The target was the PTS lactose transporter subunit IIB from Brachybacterium, possibly a single domain of it, and the binder was an antibody Fv. All structures were computed, as was every judgment of whether a mutation raised, lowered or preserved binding.

Target sequence: MRTIAVITSVGSTTSTLIAARIRDHFADQGRDVRVDRYTVMDLLSTDVSADVAVSTLELPTSLGMPVVSGMPLVLETSPDRTLEEIAHHLDQLDPSDR

Starting design: VH: EVQLLESGGGLVQPGGSLRLSCAASGFTFYVLGLNWVRQAPGKGLEWVSSIMVFDGSTYYADSLKGRFTISRDNSKNTLYLQMNSLRAEDTAVYYCARGLPRSKMIWGQGTLVTVSS VL: QSVLTQPPSASGTPGQRVTISCTGTSSDSFRKRLVSWYQQLPGTAPKLLIYGNKRRPSGVPNRFSGSKSGTSASLAISGLRSEDFADYYCGTFSSSLATTVFGGGTRLEIK

The two are predicted to dock like this:
Amino acid sequence: MRTIAVITSVGSTTSTLIAARIRDHFADQGRDVRVDRYTVMDLLSTDVSADVAVSTLELPTSLGMPVVSGMPLVLETSPDRTLEEIAHHLDQLDPSDR
Amino acid sequence: EVQLLESGGGLVQPGGSLRLSCAASGFTFYVLGLNWVRQAPGKGLEWVSSIMVFDGSTYYADSLKGRFTISRDNSKNTLYLQMNSLRAEDTAVYYCARGLPRSKMIWGQGTLVTVSS
Amino acid sequence: QSVLTQPPSASGTPGQRVTISCTGTSSDSFRKRLVSWYQQLPGTAPKLLIYGNKRRPSGVPNRFSGSKSGTSASLAISGLRSEDFADYYCGTFSSSLATTVFGGGTRLEIK
């Protein structure tokens, strides 16, 4: 099962919306994913790890996972492209490497 | 590579003021927090102040009693520490440091502040 | 106030292994924290050795390792060399205080 971390500045309606859009997209494709929500403070204090991160903030490249902007899902400017980018990162994971 | 370079240290008399700067070179401030940490001669590391990048909130060690102000200028990619009402016990090397995920901290080279008559 | 306690000094001989401890004041709170370790050579800035309890950044030799168990975290240095003479600090970010807390430091002597 692939994992997606939604990262926002605070726990909010925005993070719930992003998580819901991602869950719905992959459910419509018949793909089983786990979407967890985190704040930036969680990144500083705990070991947050996922196959891909979807963030409303610019995050350091040393995070240890690919990062996709979640703002197009909030602003509805390029939601399909953003969801395809998330799927691309998940598709690059070889099951034998997991 | 992120390089942090502190400047603005020097000799100042008690009661004086000084402003320290920390410039990031070669990068943007893609960090979760920015920090000032000081080290008095022969002593350990003492956290001074932090600013959280995501909301601009600021935090200070209780021992400062409102004498220091942390700030940043995003357009100049620079962190500042304004130090007022300086005392001899403020004599230290002042480091700026990046706060990163998983309790990671990356340090600059430090700038010496000497408070003496 | 959170306090991280380290022994003020440690010593070892070249080629041997040494460990440096870091203990929090509250065992429940400490169990959830991520510990980092910093090396400070004489006259230099602190340098990251370990973060996230046991993660080693690129460029740090694998003879440096970190571990954490219950109430204590440890930095282990194997294959001791004369250049390992330094002060070593543990630290942790406290989300409740929104600050980083450091141990008092351990001076490692190589005999």
């Amino acid at each position: 099962m692939r994992t997606i971390a939604v990262i926002t500045s605070v726990g909010s309606t925005t993070s719930t919306l992003i998580a819901a859009r991602i869950r719905d997209h992959f459910a419509d494709q018949g793909r089983d994913v786990r979407v967890d929500r985190y704040t930036v403070m969680d990144l500083l204090s705990t070991d947050v790890s996922a196959d891909v991160a979807v963030s409303t903030l610019e995050l350091p490249t040393s995070l240890g996972m690919p990062v996709v902007s979640g703002m197009p899902l909030v602003l509805e400017t390029s939601p399909d492209r953003t969801l395809e980018e998330i799927a691309h990162h998940l598709d690059q994971l070889d099951p034998s490497d997991r | 590579e992120v390089q942090l370079l502190e400047s603005g240290g020097g000799l100042v008399q008690p009661g004086g003021s000084l402003r320290l700067s920390c410039a990031a070179s070669g990068f943007t401030f893609y960090v979760l927090g920015l920090n000032w940490v000081r080290q008095a001669p022969g002593k350990g590391l003492e956290w001074v102040s932090s600013i959280m990048v995501f909301d601009g909130s600021t935090y200070y060690a209780d021992s400062l009693k409102g004498r220091f102000t942390i700030s940043r200028d995003n357009s100049k990619n620079t962190l500042y520490l304004q130090m007022n009402s300086l005392r001899a016990e403020d004599t230290a090397v002042y480091y700026c440091a990046r706060g990163l995920p998983r309790s990671k901290m990356i340090w600059g080279q430090g700038t010496l502040v000497t408070v003496s008559s | 106030q959170s306090v991280l306690t380290q022994p003020p000094s440690a010593s070892g001989t070249p080629g041997q292994r040494v460990t440096i401890s870091c203990t929090g004041t509250s065992s429940d709170s400490f169990r959830k924290r991520l510990v980092s370790w910093y090396q400070q050579l004489p006259g230099t800035a602190p340098k990251l050795l370990i973060y996230g309890n046991k993660r080693r950044p690129s460029g740090v030799p694998n003879r440096f390792s970190g571990s954490k168990s219950g109430t204590s975290a440890s930095l282990a240095i194997s294959g001791l060399r004369s250049e390992d003479f330094a002060d070593y600090y543990c630290g942790t970010f406290s989300s409740s205080l929104a600050t980083t807390v450091f141990g008092g430091g351990t001076r490692l002597e190589i005999k």

Numbering ran sequentially along each chain. In the starting model, heavy-chain L32 and F54 and light-chain F93 covered the target's hydrophobic V40, M41, L43 and L44. Heavy-chain L100 and P101 lay against target P60, while heavy-chain R102 and light-chain R55 formed salt bridges with target D47. Each round began from the incumbent, the best design so far.

## Round 1

The mutation was L to F at heavy-chain position 100, where leucine had packed against target P60. Once it was introduced, the predicted interaction persisted essentially unaltered, and the incumbent stayed. The ring left P60 and only grazed L44. Heavy-chain M52 gained contact with target M41, but light-chain R55 lost its salt bridge, so gains and losses may have cancelled.

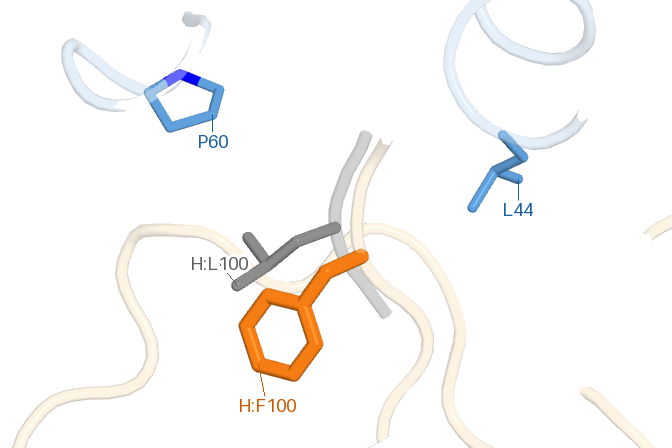
Heavy-chain L to F at position 100 near target L44 and P60, with the old side chain gray, the new one orange and target residues blue. Throughout, dashed lines are the polar contacts of just the one model drawn; the description keeps to bonds found in a majority of the models.

## Round 2

Three heavy-chain mutations came together: Y to F at position 30, L to I at 32 and G to E at 99. Y30 had touched target E58, L32 had covered V40, L43 and L44, and G99 had skimmed L44. For predicted binding, the set was neutral, and it was dropped. F30 added L59 and E99 rested on L44, while I32 gave up L43, apparently an even trade.

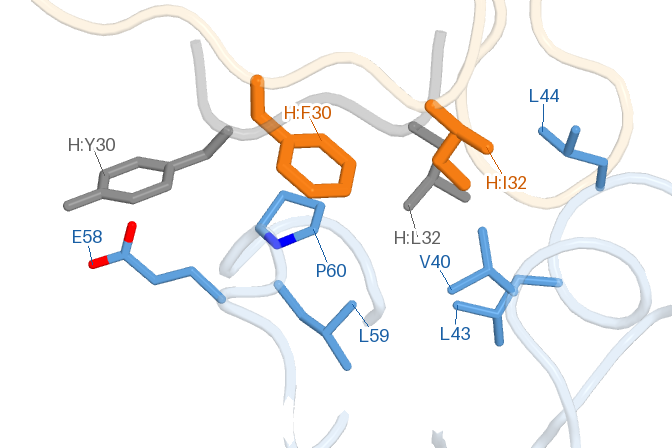
Heavy-chain Y to F at 30 and L to I at 32, with target V40, L43, L44, E58 and L59.

## Round 3

S became E at heavy-chain position 103, whose backbone had hydrogen-bonded to that of target L44. The modelled effect on binding was detrimental, so serine stayed. The bond survived, leaving the loss unexplained by contacts. A larger, charged side chain may have been costly beside a hydrophobic patch.

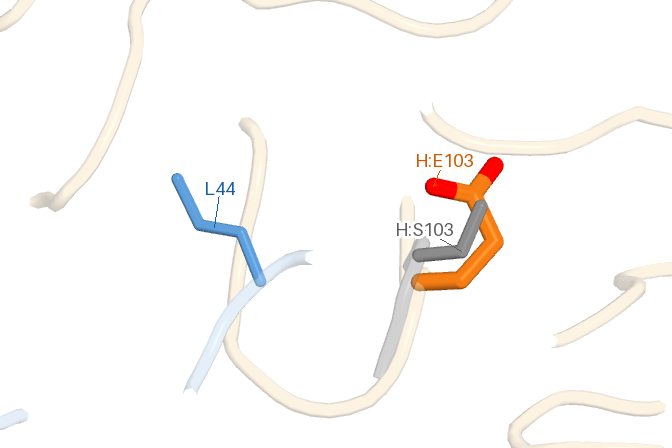
Heavy-chain S to E at position 103, beside target L44.

## Round 4

This round combined heavy-chain L to F at position 32 and R to N at 102 with light-chain K to H at 32. The leucine had covered the hydrophobic patch, and the lysine had brushed target S45. The arginine had paired with D47 and hydrogen-bonded to the backbone of L43, V48 and L63. Predicted binding went down sharply, and the incumbent stayed. No reliable pose emerged. Asparagine lacks arginine's reach and charge, but no single mutation could be blamed.

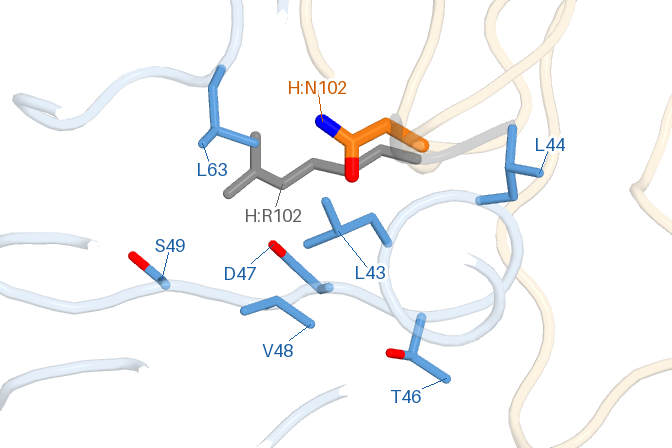
Heavy-chain R to N at position 102, overlaid on the incumbent's pose, with target L43, D47, V48 and L63.

## Round 5

R became Y at heavy-chain position 102, the salt-bridge partner of target D47. With tyrosine in place, the computed interaction weakened, and arginine was retained. Y102 kept the hydrogen bonds to the target backbone and packed against D47, V48 and L63, but formed no salt bridge. The positive charge therefore seemed worth more than added packing.

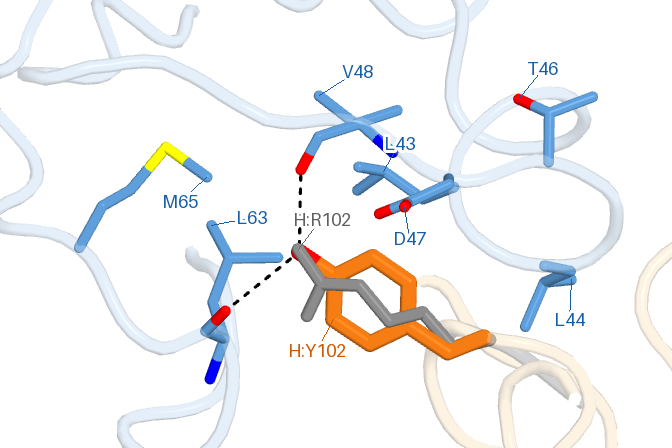
Heavy-chain R to Y at position 102, with target L43, D47, V48 and L63.

## Round 6

The heavy-chain mutations were Y to S at position 30, which had touched target E58, and F to H at 54, which had touched S9 and V40. For predicted binding, the pair was beneficial, and this design became the incumbent. S30 made only slight contact with L59 and P60, while H54 kept both partners and added L57. Heavy-chain M52 settled onto M41 and L44, though P101 left L43. Smaller side chains may have allowed better seating, but neither mutation was tested alone.

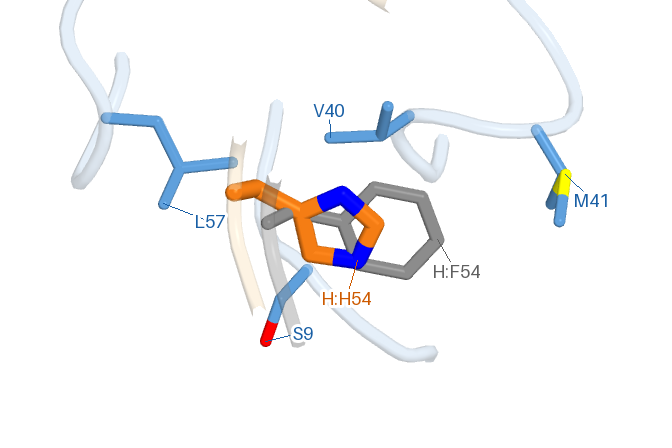
Heavy-chain F to H at position 54, with target S9, V40 and L57.

## Round 7

In the heavy chain, Y became M at position 59 and K became H at 104. The old residues had just reached target M41 and S62, respectively. The expected effect on binding was detrimental, and both were discarded. Neither replacement held a steady target contact. Such faint lost contacts hardly explained the result, so an effect on loop shape was possible.

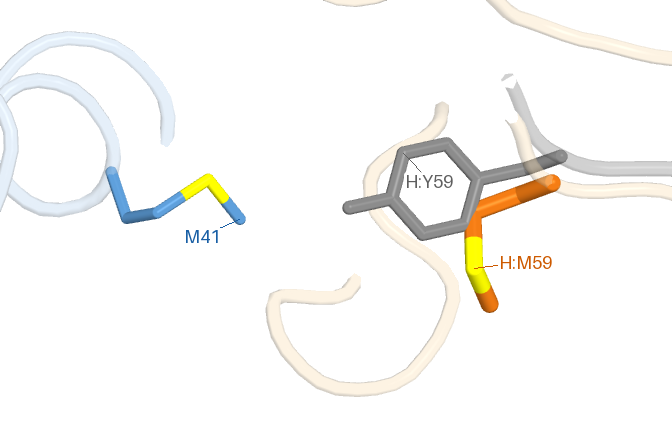
Heavy-chain Y to M at position 59, near target M41.

## Round 8

The heavy-chain mutations were L to A at position 32, L to D at 100 and R to S at 102. Both leucines had touched target P60, L32 had also covered V40, L43 and L44, and R102 had paired with D47. Predicted binding fell steeply, leaving the incumbent in place. The variant had no dependable pose, plausibly because hydrophobic cover and a salt bridge were removed together.

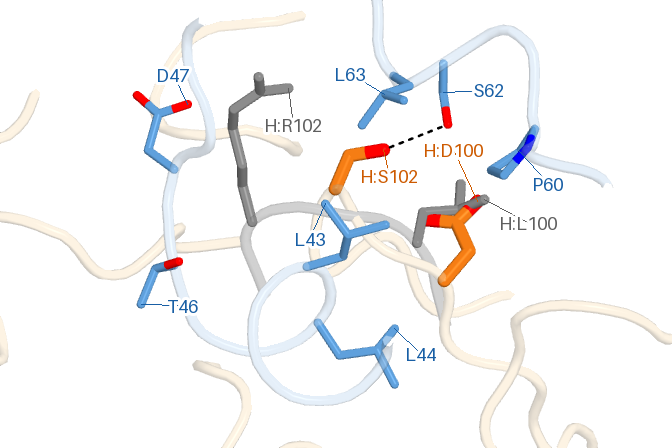
Heavy-chain L to D at 100 and R to S at 102, with target D47, P60 and L63.

## Round 9

L to F at heavy-chain position 100, which still packed on target P60, was tried on the newer incumbent. Once it was introduced, the predicted interaction weakened, and leucine stayed. The ring again left P60, only skimming L44 and S62, and this time heavy-chain L32 lost P60 too. That second loss may explain why a mutation tolerated in round 1 was costly here.

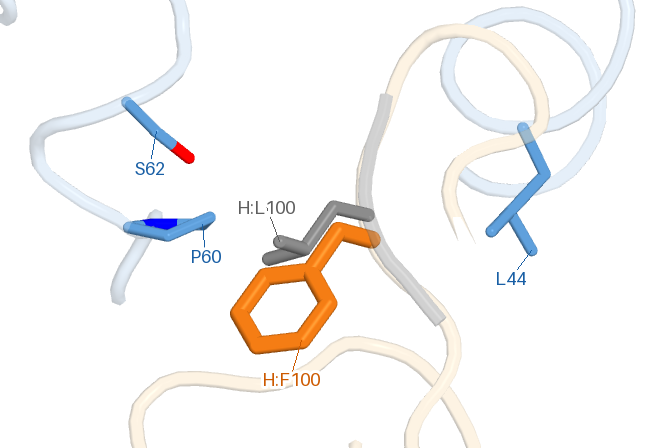
Heavy-chain L to F at position 100, with target L44, P60 and S62.

## Round 10

F became D at heavy-chain position 29, which had made no steady target contact. For modelled binding, this was beneficial, and the variant became the incumbent. D29 packed against target P60 and T61 and hydrogen-bonded to the side chain and backbone of T61. Heavy-chain S30 and light-chain L34 gained hydrogen bonds to the backbone of L59 and S45, respectively. A small polar residue seemed to suit this loop edge better than a bulky ring.

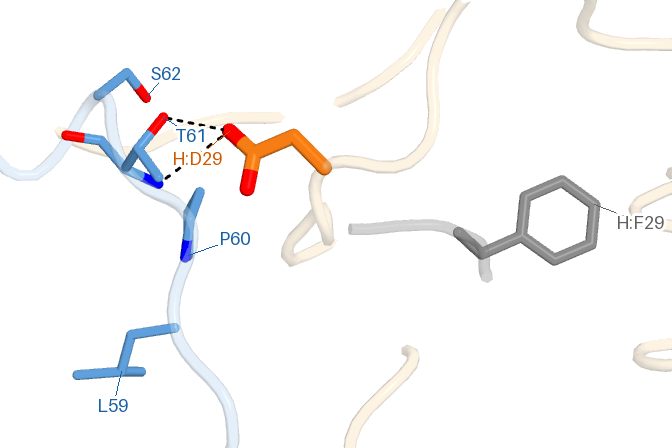
Heavy-chain F to D at position 29, the earlier binder overlaid on the variant's pose, with target L59, P60 and T61.

## Round 11

Heavy-chain S to K at position 30 came with light-chain A to V at 98. The serine had touched target E58 and bonded to the L59 backbone, and the alanine had grazed M41. The predicted effect on binding was neutral, and neither was kept. K30 swapped the hydrogen bond for a salt bridge with E58, and V98 packed on M41. An exposed salt bridge may have offered little over the bond it replaced.

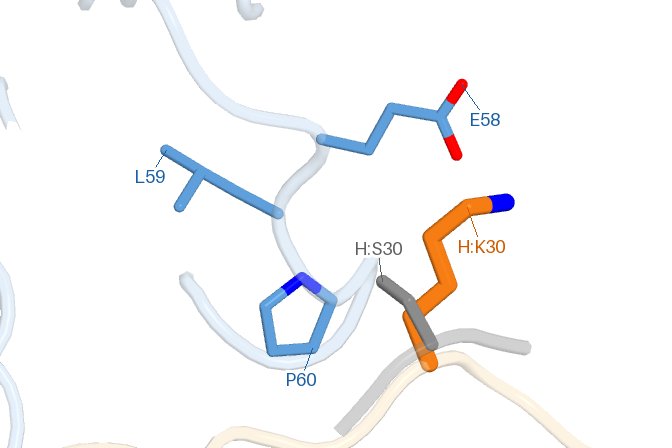
Heavy-chain S to K at position 30, with target E58 and L59.

## Round 12

Heavy-chain G to Q at position 33 joined light-chain L to V at 34 and P to A at 57. Only the leucine had steadily touched the target, along S45, T46 and D47. Computed binding went up, and all three entered the incumbent. V34 kept the backbone hydrogen bond to S45 and the packing on T46 and D47, but no longer packed on S45. Q33 and A57 made no steady contact, so the contacts did not explain the gain.

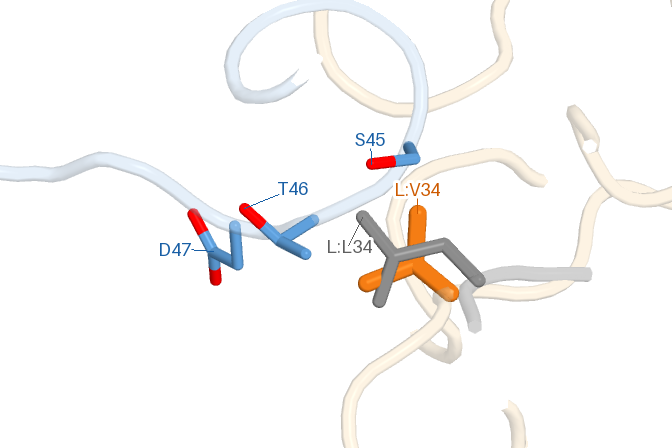
Light-chain L to V at position 34, with target S45, T46 and D47.

## Round 13

The mutations were heavy-chain D to V at position 29 and L to R at 32, with light-chain F to Y at 93. D29 had bonded to target T61, L32 had covered the hydrophobic patch, and F93 had lain against M41, L44 and S45. Once they were introduced, the predicted interaction weakened greatly, and the set was rejected. No pose could be trusted. Placing arginine against the hydrophobic patch was a plausible cause, though it was not isolated.

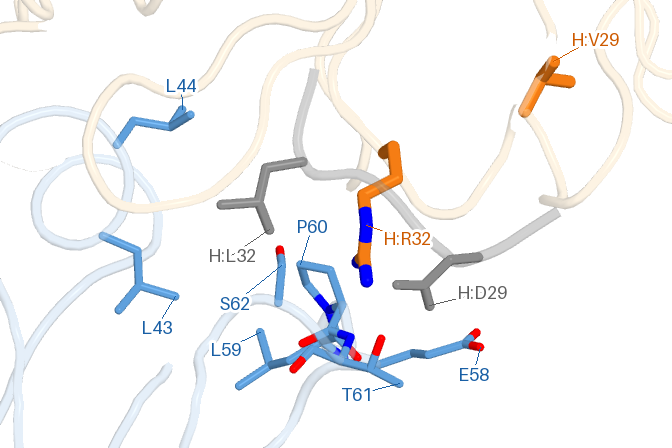
Heavy-chain D to V at 29 and L to R at 32, overlaid on the incumbent's pose, with target L43, L44, P60 and T61.

## Round 14

H reverted to F at heavy-chain position 54, and S became T at light-chain position 95. The histidine had touched target S9, V40 and L57, while the serine had brushed M41 and S45. For expected binding, the pair was neutral, and the incumbent stayed. F54 lost L57, and T95 packed on M41. Either ring appeared acceptable at 54, unless the threonine masked a loss.

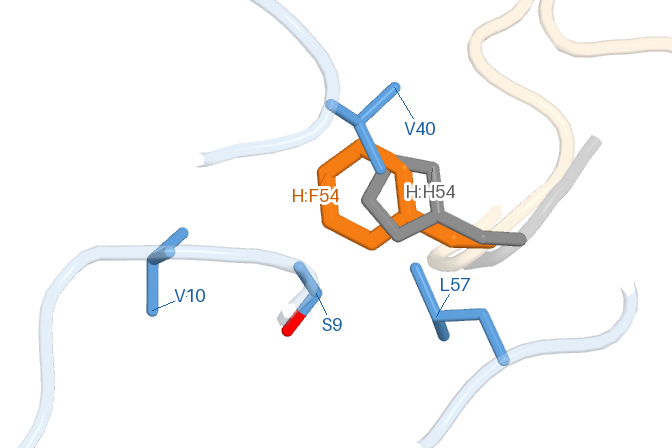
Heavy-chain H to F at position 54, with target S9, V40 and L57.

## Round 15

D became S at heavy-chain position 29, which had packed on target P60 and T61 and hydrogen-bonded to T61. The modelled effect on binding was neutral, so aspartate remained. S29 made only faint contact with T61. This suggested that the gain in round 10 owed more to removing phenylalanine than to aspartate's own bonds.

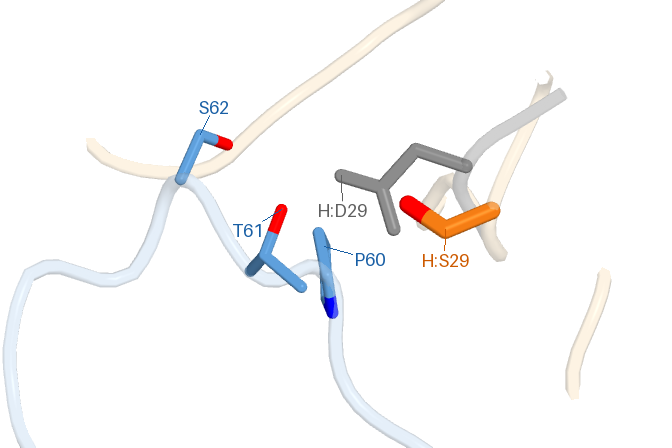
Heavy-chain D to S at position 29, with target P60 and T61.

## Round 16

The heavy-chain mutations were L to D at position 100, P to S at 101 and R to Y at 102. L100 had touched target P60, P101 had touched P60 and L63, and R102 had paired with D47 and bonded to S49. Predicted binding dropped sharply, and the incumbent stood. D100 kept P60 and bonded to S62, but S101 lost P60, Y102 lost the salt bridge and the S49 bond, and heavy-chain L32 left V40. Reduced hydrophobic packing and loop rigidity probably compounded the cost seen in round 5.

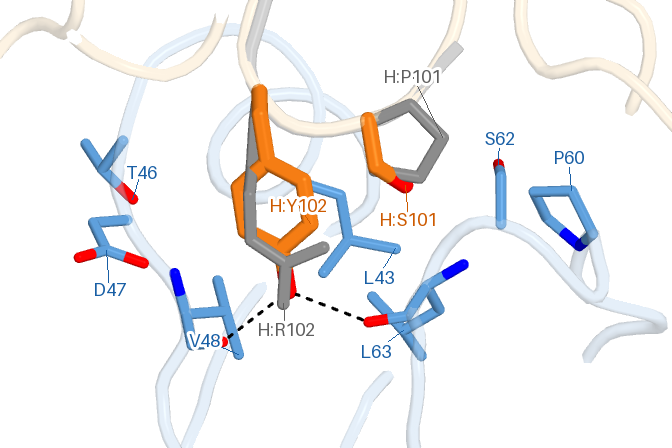
Heavy-chain P to S at 101 and R to Y at 102, with target D47, P60 and L63.

## What the predictions favored

The best design came from round 12, with a confidently modelled interface and far better predicted binding than the start. It carried heavy-chain D29, S30, Q33 and H54 and light-chain V34 and A57.

Final design: VH: EVQLLESGGGLVQPGGSLRLSCAASGFTDSVLQLNWVRQAPGKGLEWVSSIMVHDGSTYYADSLKGRFTISRDNSKNTLYLQMNSLRAEDTAVYYCARGLPRSKMIWGQGTLVTVSS VL: QSVLTQPPSASGTPGQRVTISCTGTSSDSFRKRVVSWYQQLPGTAPKLLIYGNKRRASGVPNRFSGSKSGTSASLAISGLRSEDFADYYCGTFSSSLATTVFGGGTRLEIK

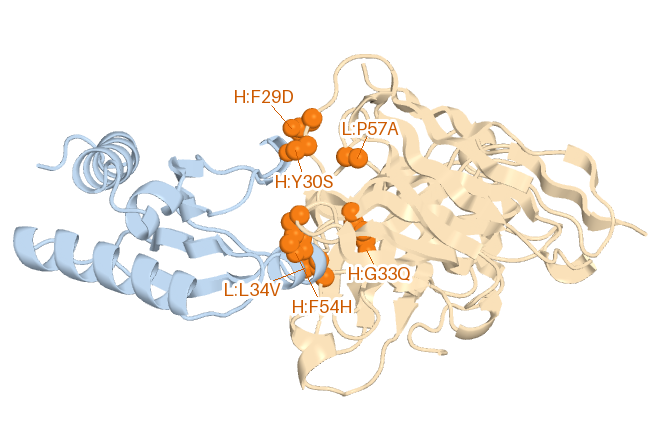
The final complex, with the target pale blue, the binder pale orange and side chains that differ from the start as orange spheres.

The predictions favored hydrophobic cover over the target's helical V40, M41, L43 and L44, supplied by heavy-chain L32 and M52 and light-chain F93, with a ring at heavy-chain 54. Target P60 and L63 suited heavy-chain L100 and P101. At target D47 they favored arginine at heavy-chain 102, supported by light-chain R55. Heavy-chain S103 and light-chain V34 supplied backbone hydrogen bonds to target L44 and S45, and a small polar residue suited heavy-chain 29.

They argued against removing the charge at heavy-chain 102, or placing phenylalanine at 100 or glutamate at 103. Replacing heavy-chain Y59 and K104 together was also unfavorable. Aromatic, tiny or charged residues at heavy-chain 32 looked risky, although these were only tested alongside other mutations.